A methionine sits at the heart of this binding site, offering its flexible, oily side chain from a helix near the start of the chain. It belongs to the target, a DUF1330 domain-containing protein from Roseivirga, which faces a minibinder of 74 residues. All structures and binding changes described here are computed predictions, with nothing measured in the lab.

Target sequence: MHINPTPEQQQQFMKMPDLGPVFMINMLKFKTDGLAKYQAYMKAVAPLIAEVGAELVWSGQPLSILIGPTDETLWDAVLIVKYPNKMALAQLGGHPDYPGHLRTDALVDSRLIATTELSLL

Starting binder sequence: SEEELFKKRAERGGWIYFQVDGKNYVFIPMPVGEDSDDFELFIFDENGKELEYDELSDEVKDKLVEVVKERLSR

Co-folded model of the target and the binder:
Amino acid sequence: MHINPTPEQQQQFMKMPDLGPVFMINMLKFKTDGLAKYQAYMKAVAPLIAEVGAELVWSGQPLSILIGPTDETLWDAVLIVKYPNKMALAQLGGHPDYPGHLRTDALVDSRLIATTELSLL
Amino acid sequence: SEEELFKKRAERGGWIYFQVDGKNYVFIPMPVGEDSDDFELFIFDENGKELEYDELSDEVKDKLVEVVKERLSR
Repeated sequence: MHINPTPEQQQQFMKMPDLGPVFMINMLKFKTDGLAKYQAYMKAVAPLIAEVGAELVWSGQPLSILIGPTDETLWDAVLIVKYPNKMALAQLGGHPDYPGHLRTDALVDSRLIATTELSLL
Repeated sequence: SEEELFKKRAERGGWIYFQVDGKNYVFIPMPVGEDSDDFELFIFDENGKELEYDELSDEVKDKLVEVVKERLSR
């Protein structure tokens, strides 16, 4: 079960090169009533998201695993949040008013992956 | 003590963003070893440059201590 970053992951995140905008890929698995709890988290964190210049770029509900292990269960939600830089994420996650308990209350598992733009075309 | 304060924060976990005179910092206390009876401190400025705790100004150290105390009281 992985809900909150470890100190080692936080340190690694801060040490990575500053490559401009960071797209955070969220994969979420909800507790009972977890969608409603996560929506409450999103409402509470929205002012901080705006303050750091972040943007919810996309959110989706997984429908099926077309390619993957046969025993894998679906994630319940997938989100992409764009931050202008890595410091903006640290500002959000380290903020004194960050409502982290609301996020923790919603989830049984998650992944949070930092990415930068990659040109494939 | 400062040491006891930072040890307690390292056991609770979670990074801390704070400001001094409009300059931004991130503080990451990290338990060292299996039993977490020791800790390291990682501090970064707004450009992601790692700073040494002992080389911080007294003003920055005082603010960090203030913020850690406040968050531990929650």

That methionine is target M14. It lies in a helical stretch from P7 to K15, and the site also takes in a second target helix, K86 to G94, and the loop after it. The binder meets this surface with strand residues Y17, V26, I28, M30, F42 and F44, along with loop residue W15. Binder E50, R71 and R74 add polar contacts.

Every swap is made in the binder, and each mutant is built on the best design so far and compared with it.

## Mutant 1: F44L/G48T

With F44L/G48T, predicted binding comes out weaker than for the starting design. On the third strand, binder F44 lies against target M14 and K15, while the smaller leucine reaches only M14. In the following loop, binder T48 settles against target K86. With two swaps at once, the loss cannot yet be assigned to either, and the starting design stays.

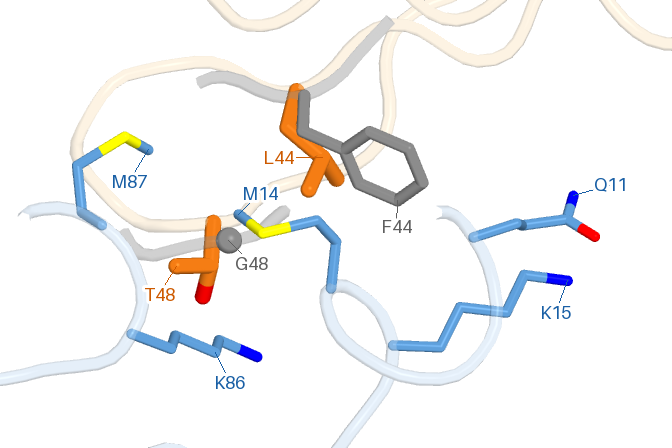
F44L/G48T near target M14, K15, K86 and M87, with old side chains in gray, new ones in orange and target residues in blue. Here and below, any dashes link polar atoms that lie close in one sampled model; the description keeps to bonds found in a majority of the models.

## Mutant 2: G48T

In the presence of G48T alone, modelled binding appears enhanced. Glycine has no side chain and only grazes target M14 and K86. Threonine rests against both and against target M87, probably filling space left empty at the edge of the interface. This also points to F44L as the harmful half of the previous pair. G48T is carried forward.

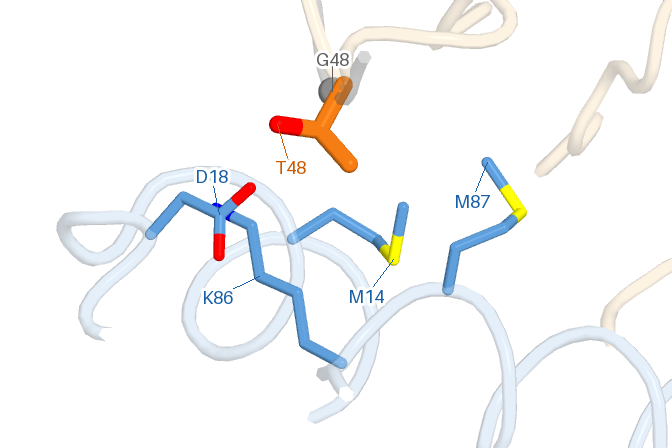
G48T beside target M14, D18, K86 and M87.

## Mutant 3: V26A

V26A is worth a look, because it greatly impairs predicted binding. From the second strand, binder V26 nestles among target M14, M87 and A90, bridging the two helices. Alanine touches only M87. Removing two methyl groups likely leaves a gap in this hydrophobic cluster, and the valine stays.

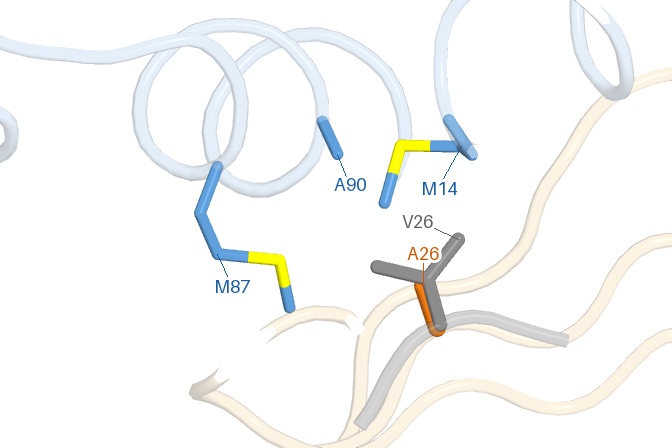
V26A among target M14, M87 and A90.

## Mutant 4: M30Y

M30Y is expected to weaken binding. Farther along the second strand, tyrosine keeps the methionine's contacts with target P7 and E8 and adds a hydrogen bond to E8. Elsewhere, binder Y17 loses touch with target H95. These changes do not clearly explain the result, but they show that an extra hydrogen bond guarantees no gain. The swap is dropped.

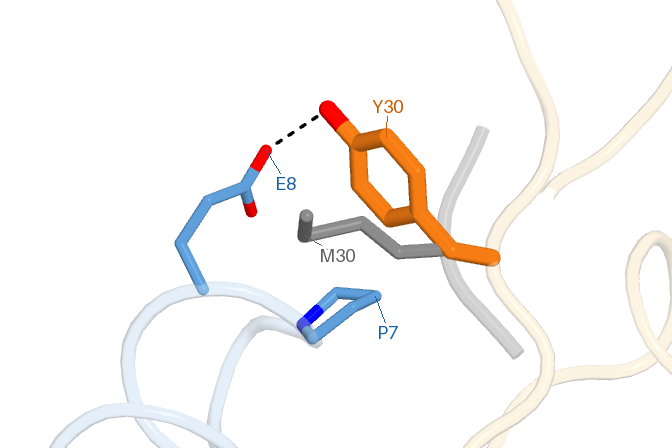
M30Y next to target P7 and E8.

## Mutant 5: I28L/E50H

For I28L/E50H, computed binding deteriorates relative to the best design so far. Leucine branches farther from the backbone than isoleucine, and this strand position shifts from target P7 and Q10 to Q10 and Q11. Histidine gives up the salt bridge between binder E50 and target K15, and binder F44 loses that lysine too. Either swap could be responsible, and neither is kept.

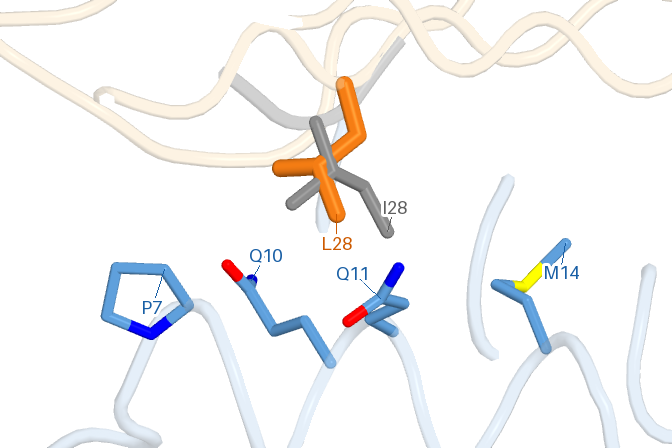
I28L with target P7, Q10, Q11 and M14.

## Mutant 6: Y17F/E46V

With Y17F/E46V, predicted binding comes out weaker than for the best design so far. Without its hydroxyl, the ring on the binder's first strand leaves target H95 and meets M87 and A90, while the backbone hydrogen bond to target G94 holds. Binder loop position 46 only brushes target M87, whether as glutamate or valine. The added hydrophobic contact brings no net benefit, the cause is unresolved, and both swaps are dropped.

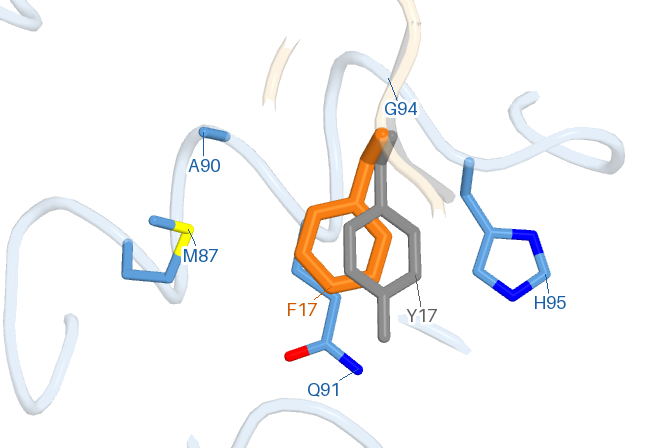
Y17F with target M87, A90, Q91, G94 and H95.

## Mutant 7: R71K

In the presence of R71K, modelled binding appears diminished. From the binder's second helix, R71 donates a hydrogen bond to the backbone of target G94 and leans on target P96. Lysine keeps the charge but only skims target H95 and P96. Charge alone therefore seems insufficient when both the bond and the close fit against the proline are gone. The swap is not kept.

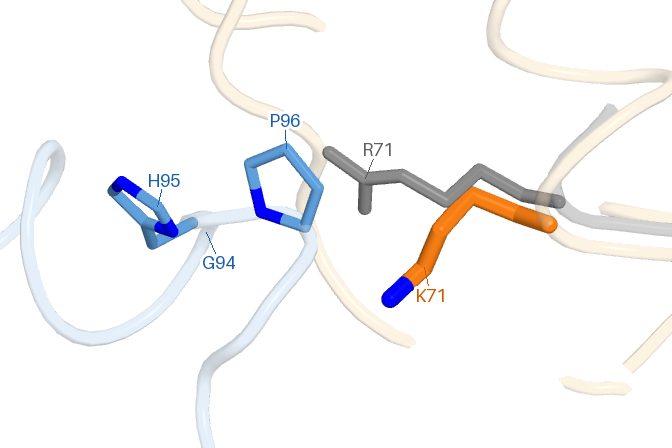
R71K near target G94, H95 and P96.

## Mutant 8: V26M

V26M deserves a look, because it is predicted to impair binding severely. Methionine still meets target M14 and A90 but loses M87, and binder T48 comes away from target M14. Since a smaller and a longer side chain both fare badly, this spot probably suits the compact, branched shape of valine, which is also a good strand former. Binder V26 stays.

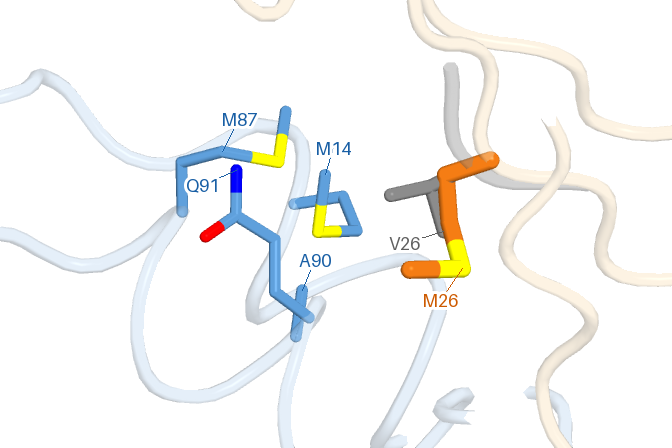
V26M among target M14, M87, A90 and Q91.

## Mutant 9: E50I/R74I

E50I/R74I is expected to weaken binding. Isoleucine at binder position 50 cannot form the salt bridge to target K15 and hardly reaches it. At the binder's C terminus, R74 lies against target P96 and hydrogen-bonds to its backbone, whereas I74 makes no lasting contact. Both swaps trade a polar interaction for little in return, so either may contribute. Neither is retained.

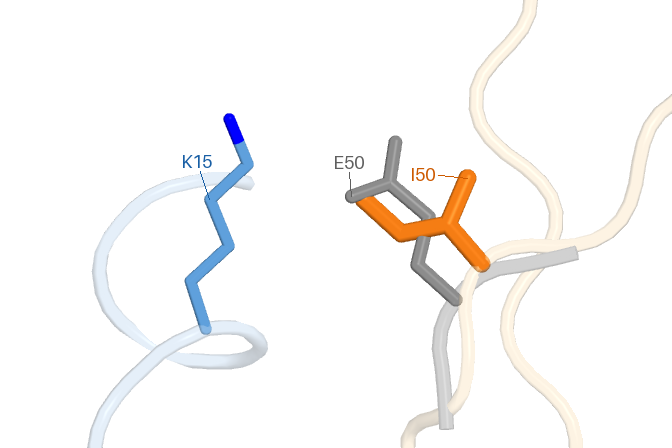
E50I beside target K15.

## Mutant 10: Y17N/F44Y

For Y17N/F44Y, computed binding falls below that of the best design so far. Asparagine preserves the contacts with target Q91 and G94, including the backbone hydrogen bond, but misses H95. Binder N24 now touches target Q91, and binder Y44 holds target M14 while letting go of K15. This mutant alone cannot show which loss matters, and it is set aside.

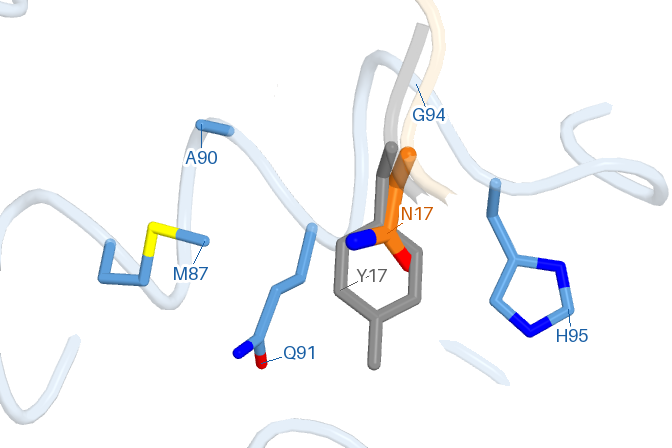
Y17N with target M87, A90, Q91, G94 and H95.

## Mutant 11: W15Y

With W15Y, predicted binding comes out far weaker than for the best design so far. The indole of binder W15 spans both target helices, touching Q10, F13 and M14 on one and A90 and G93 on the other. Tyrosine loses target F13 and G93. Its single ring is probably too small to cover this surface, so the tryptophan stays.

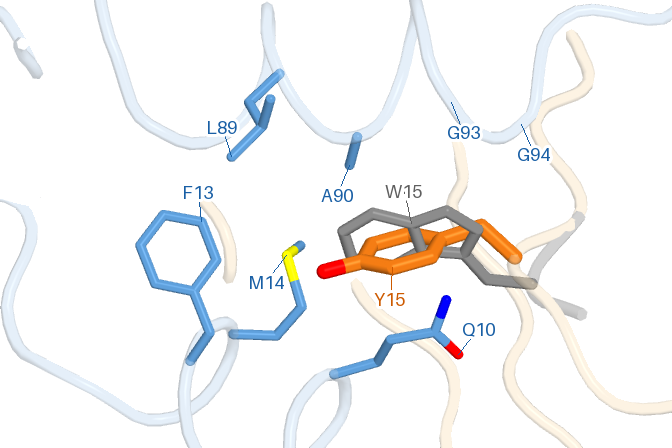
W15Y among target Q10, F13, M14, A90 and G93.

## Mutant 12: F44Y

In the presence of F44Y alone, modelled binding appears essentially unaffected. Tyrosine stays on target M14 and loses K15, so that lysine contact seems dispensable here, and leucine's earlier trouble may lie in its shape instead. The result also makes Y17N the likely cause of the decline in Y17N/F44Y. The best design so far still carries only G48T.

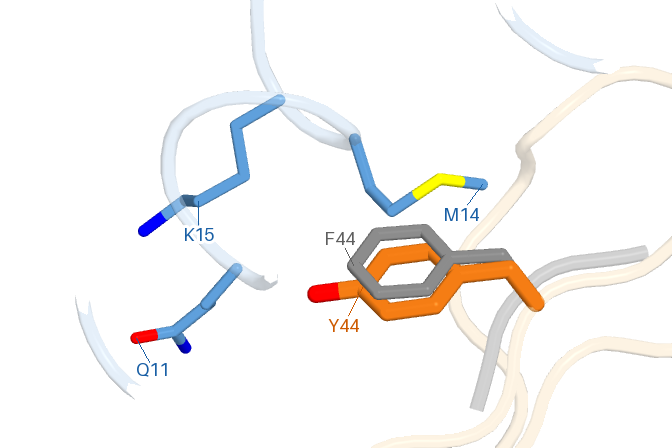
F44Y next to target Q11, M14 and K15.

## Mutant 13: Y17S/F44M

Y17S/F44M is worth a look, because it improves predicted binding. Serine keeps the backbone-to-backbone bond with target G94 and adds hydrogen bonds to the backbone of target Q91, G94 and H95. The end of a helix exposes unpaired backbone groups, and a short hydroxyl side chain may reach them as tyrosine, phenylalanine and asparagine do not.

Meanwhile, binder M44 stays on target M14 and exchanges K15 for M87, and binder W15 gains a backbone hydrogen bond to target Q10. Neither swap is tested alone, so the credit belongs to the pair. Both are carried forward with G48T.

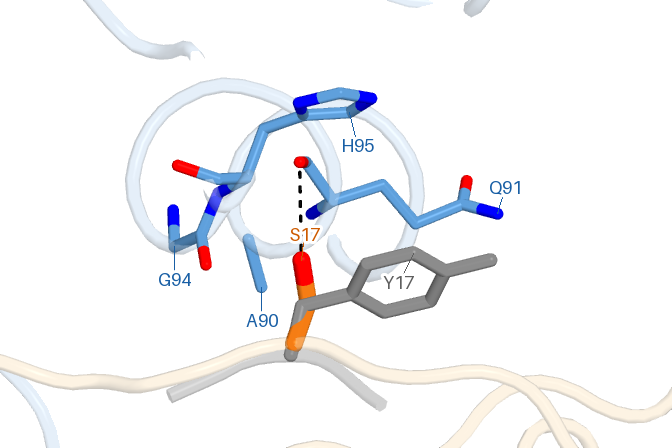
Y17S with target A90, Q91, G94 and H95.

## Mutant 14: G14D/R71L

G14D/R71L is expected to improve binding. Binder G14, in a loop, scarcely meets target Q10, whereas aspartate forms a hydrogen bond with it. Leucine at binder position 71 gives up arginine's bond to target G94 but, unlike lysine, sits firmly against the nonpolar ring of target P96. Binder R74 also gains a salt bridge with target D97. The new interactions plausibly outweigh the lost one, though the share of each swap is unknown. Both are carried forward.

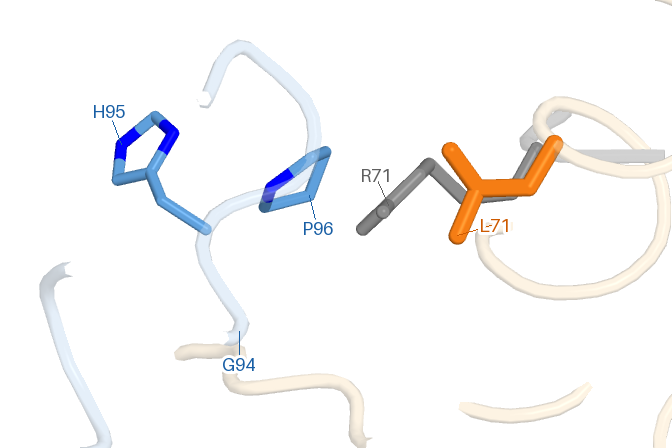
R71L near target G94, H95 and P96.

## Mutant 15: F27Y

For F27Y, computed binding deteriorates sharply relative to the best design so far. Neither ring at this second-strand position is in steady contact with the target, and the interface contacts do not explain the drop. Side chains alternate sides along a strand, so binder F27 may face the binder's own core, where a hydroxyl could be hard to bury. The swap is dropped.

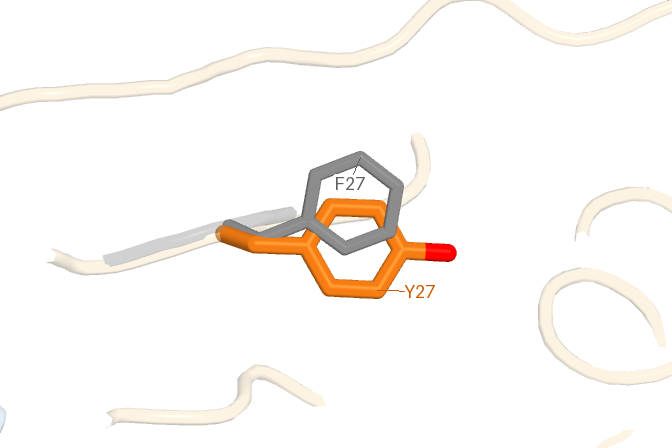
F27Y, with no target residue close enough to be drawn.

## Mutant 16: V26A/Y53F

With V26A/Y53F, predicted binding comes out far weaker than for the best design so far. Alanine again keeps target M87 but loses M14 and A90. Binder D14 also loses its bond to target Q10, and binder W15 slips off target F13. Binder loop position 53 stays clear of the target in either form. Given its earlier effect alone, V26A is the likely cause, and neither swap is kept.

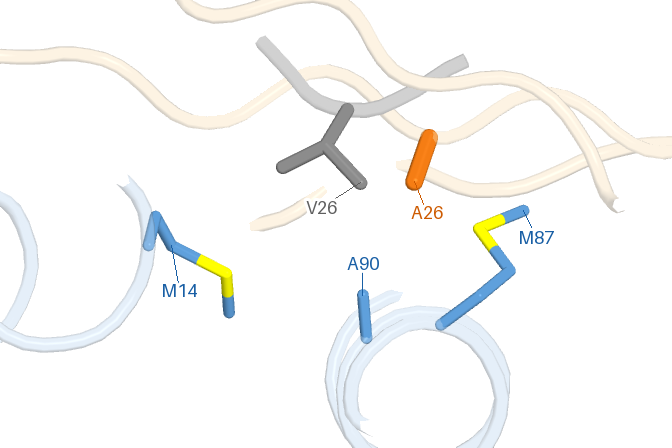
V26A facing target M14, M87 and A90.

## Mutant 17: M30Y

In the presence of M30Y, now on the updated design, modelled binding appears about the same. Tyrosine keeps contact with target P7 and Q11 but leaves E8. The same swap was unfavorable earlier, a reminder that a substitution's effect can depend on the rest of the binder. With no gain to carry forward, binder M30 stays.

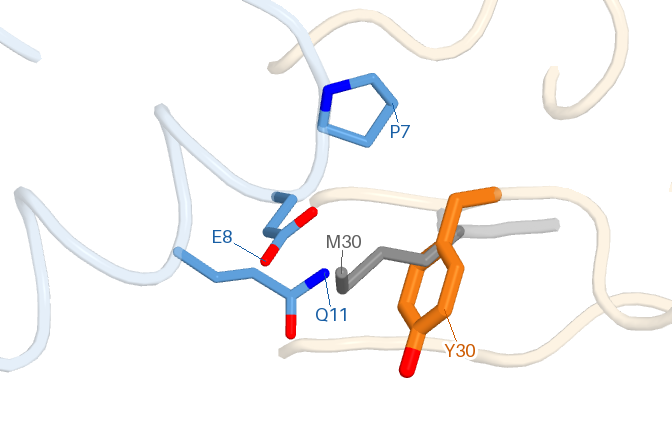
M30Y next to target P7, E8 and Q11.

## Mutant 18: V26A/F42Y

V26A/F42Y merits a look, because it greatly impairs predicted binding. Alanine once more touches only target M87. On the third strand, binder F42 covers target Q11, M14 and K15, while tyrosine here retains only K15. Both positions thus let go of the central methionine, although V26A could account for a large loss by itself. The pair is discarded.

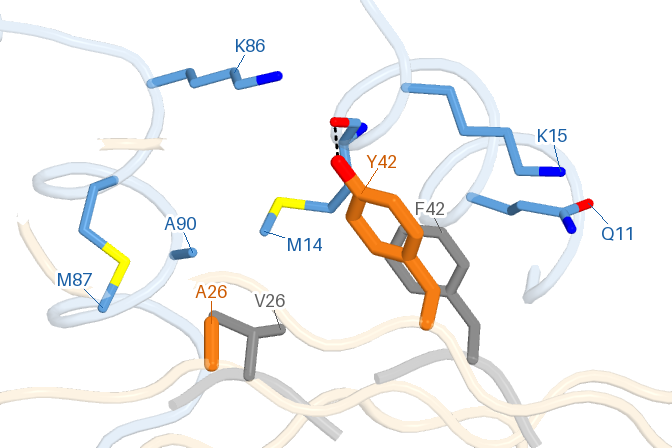
V26A/F42Y with target Q11, M14, K15, M87 and A90.

## Mutant 19: M30Y/F42Y

M30Y/F42Y is expected to weaken binding. Binder Y30 again leaves target E8, but with the valine in place, binder Y42 retains target Q11, M14 and K15. Because M30Y alone is about neutral on this design, the cost probably comes from F42Y or from the combination. The contacts do not reveal why, and neither swap is kept.

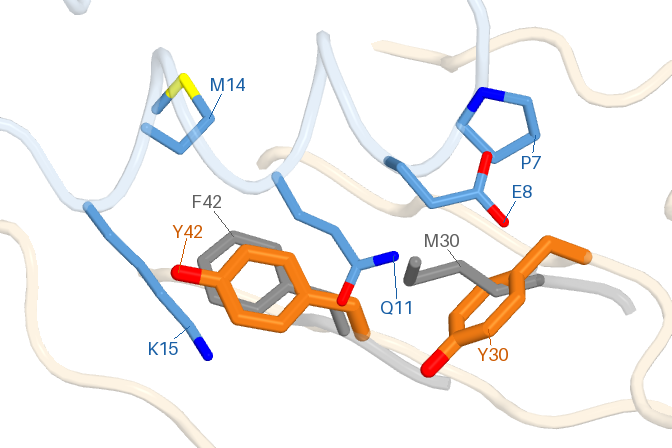
M30Y/F42Y with target P7, E8, Q11, M14 and K15.

## The resulting design

The best design overall is mutant 14, which carries G14D/Y17S/F44M/G48T/R71L. It is predicted to bind far better than the starting design, and its interface is modelled with confidence.

Final binder sequence: SEEELFKKRAERGDWISFQVDGKNYVFIPMPVGEDSDDFELFIMDENTKELEYDELSDEVKDKLVEVVKELLSR

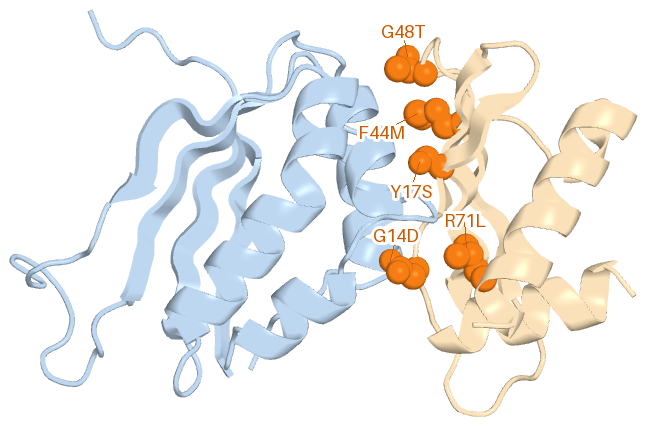
The whole final complex, with the target in pale blue, the binder in pale orange and the side chains that differ from the start as orange spheres.

## What this target wants

The predictions favor a closely fitted hydrophobic center over target M14, M87 and A90. Binder W15 and V26 carry it, with a broad indole spanning the two helices and a compact, branched side chain bridging them alongside. Around these, the favored binder keeps I28, M30 and F42 against the first target helix and has threonine in place of glycine at position 48. Binder position 44 accepts phenylalanine or tyrosine against target M14, as well as methionine when paired with S17.

At the rim, the predictions favor well-placed polar groups on the binder: serine at 17 for the backbone around target G94, aspartate at 14 for target Q10, and arginine at 74 for target P96 and D97. Binder L71 supplies a nonpolar partner for that proline, and binder E50 is best left alone. These preferences come from paired swaps, so each is less certain individually.

The clearest things to avoid in the binder are shrinking or lengthening V26, reducing W15 to a single ring, and adding a hydroxyl to F27, even though it lies off the interface. The predictions also disfavor lysine at binder position 71 and, by inference from pairs, leucine at 44, asparagine at 17 and tyrosine at 42.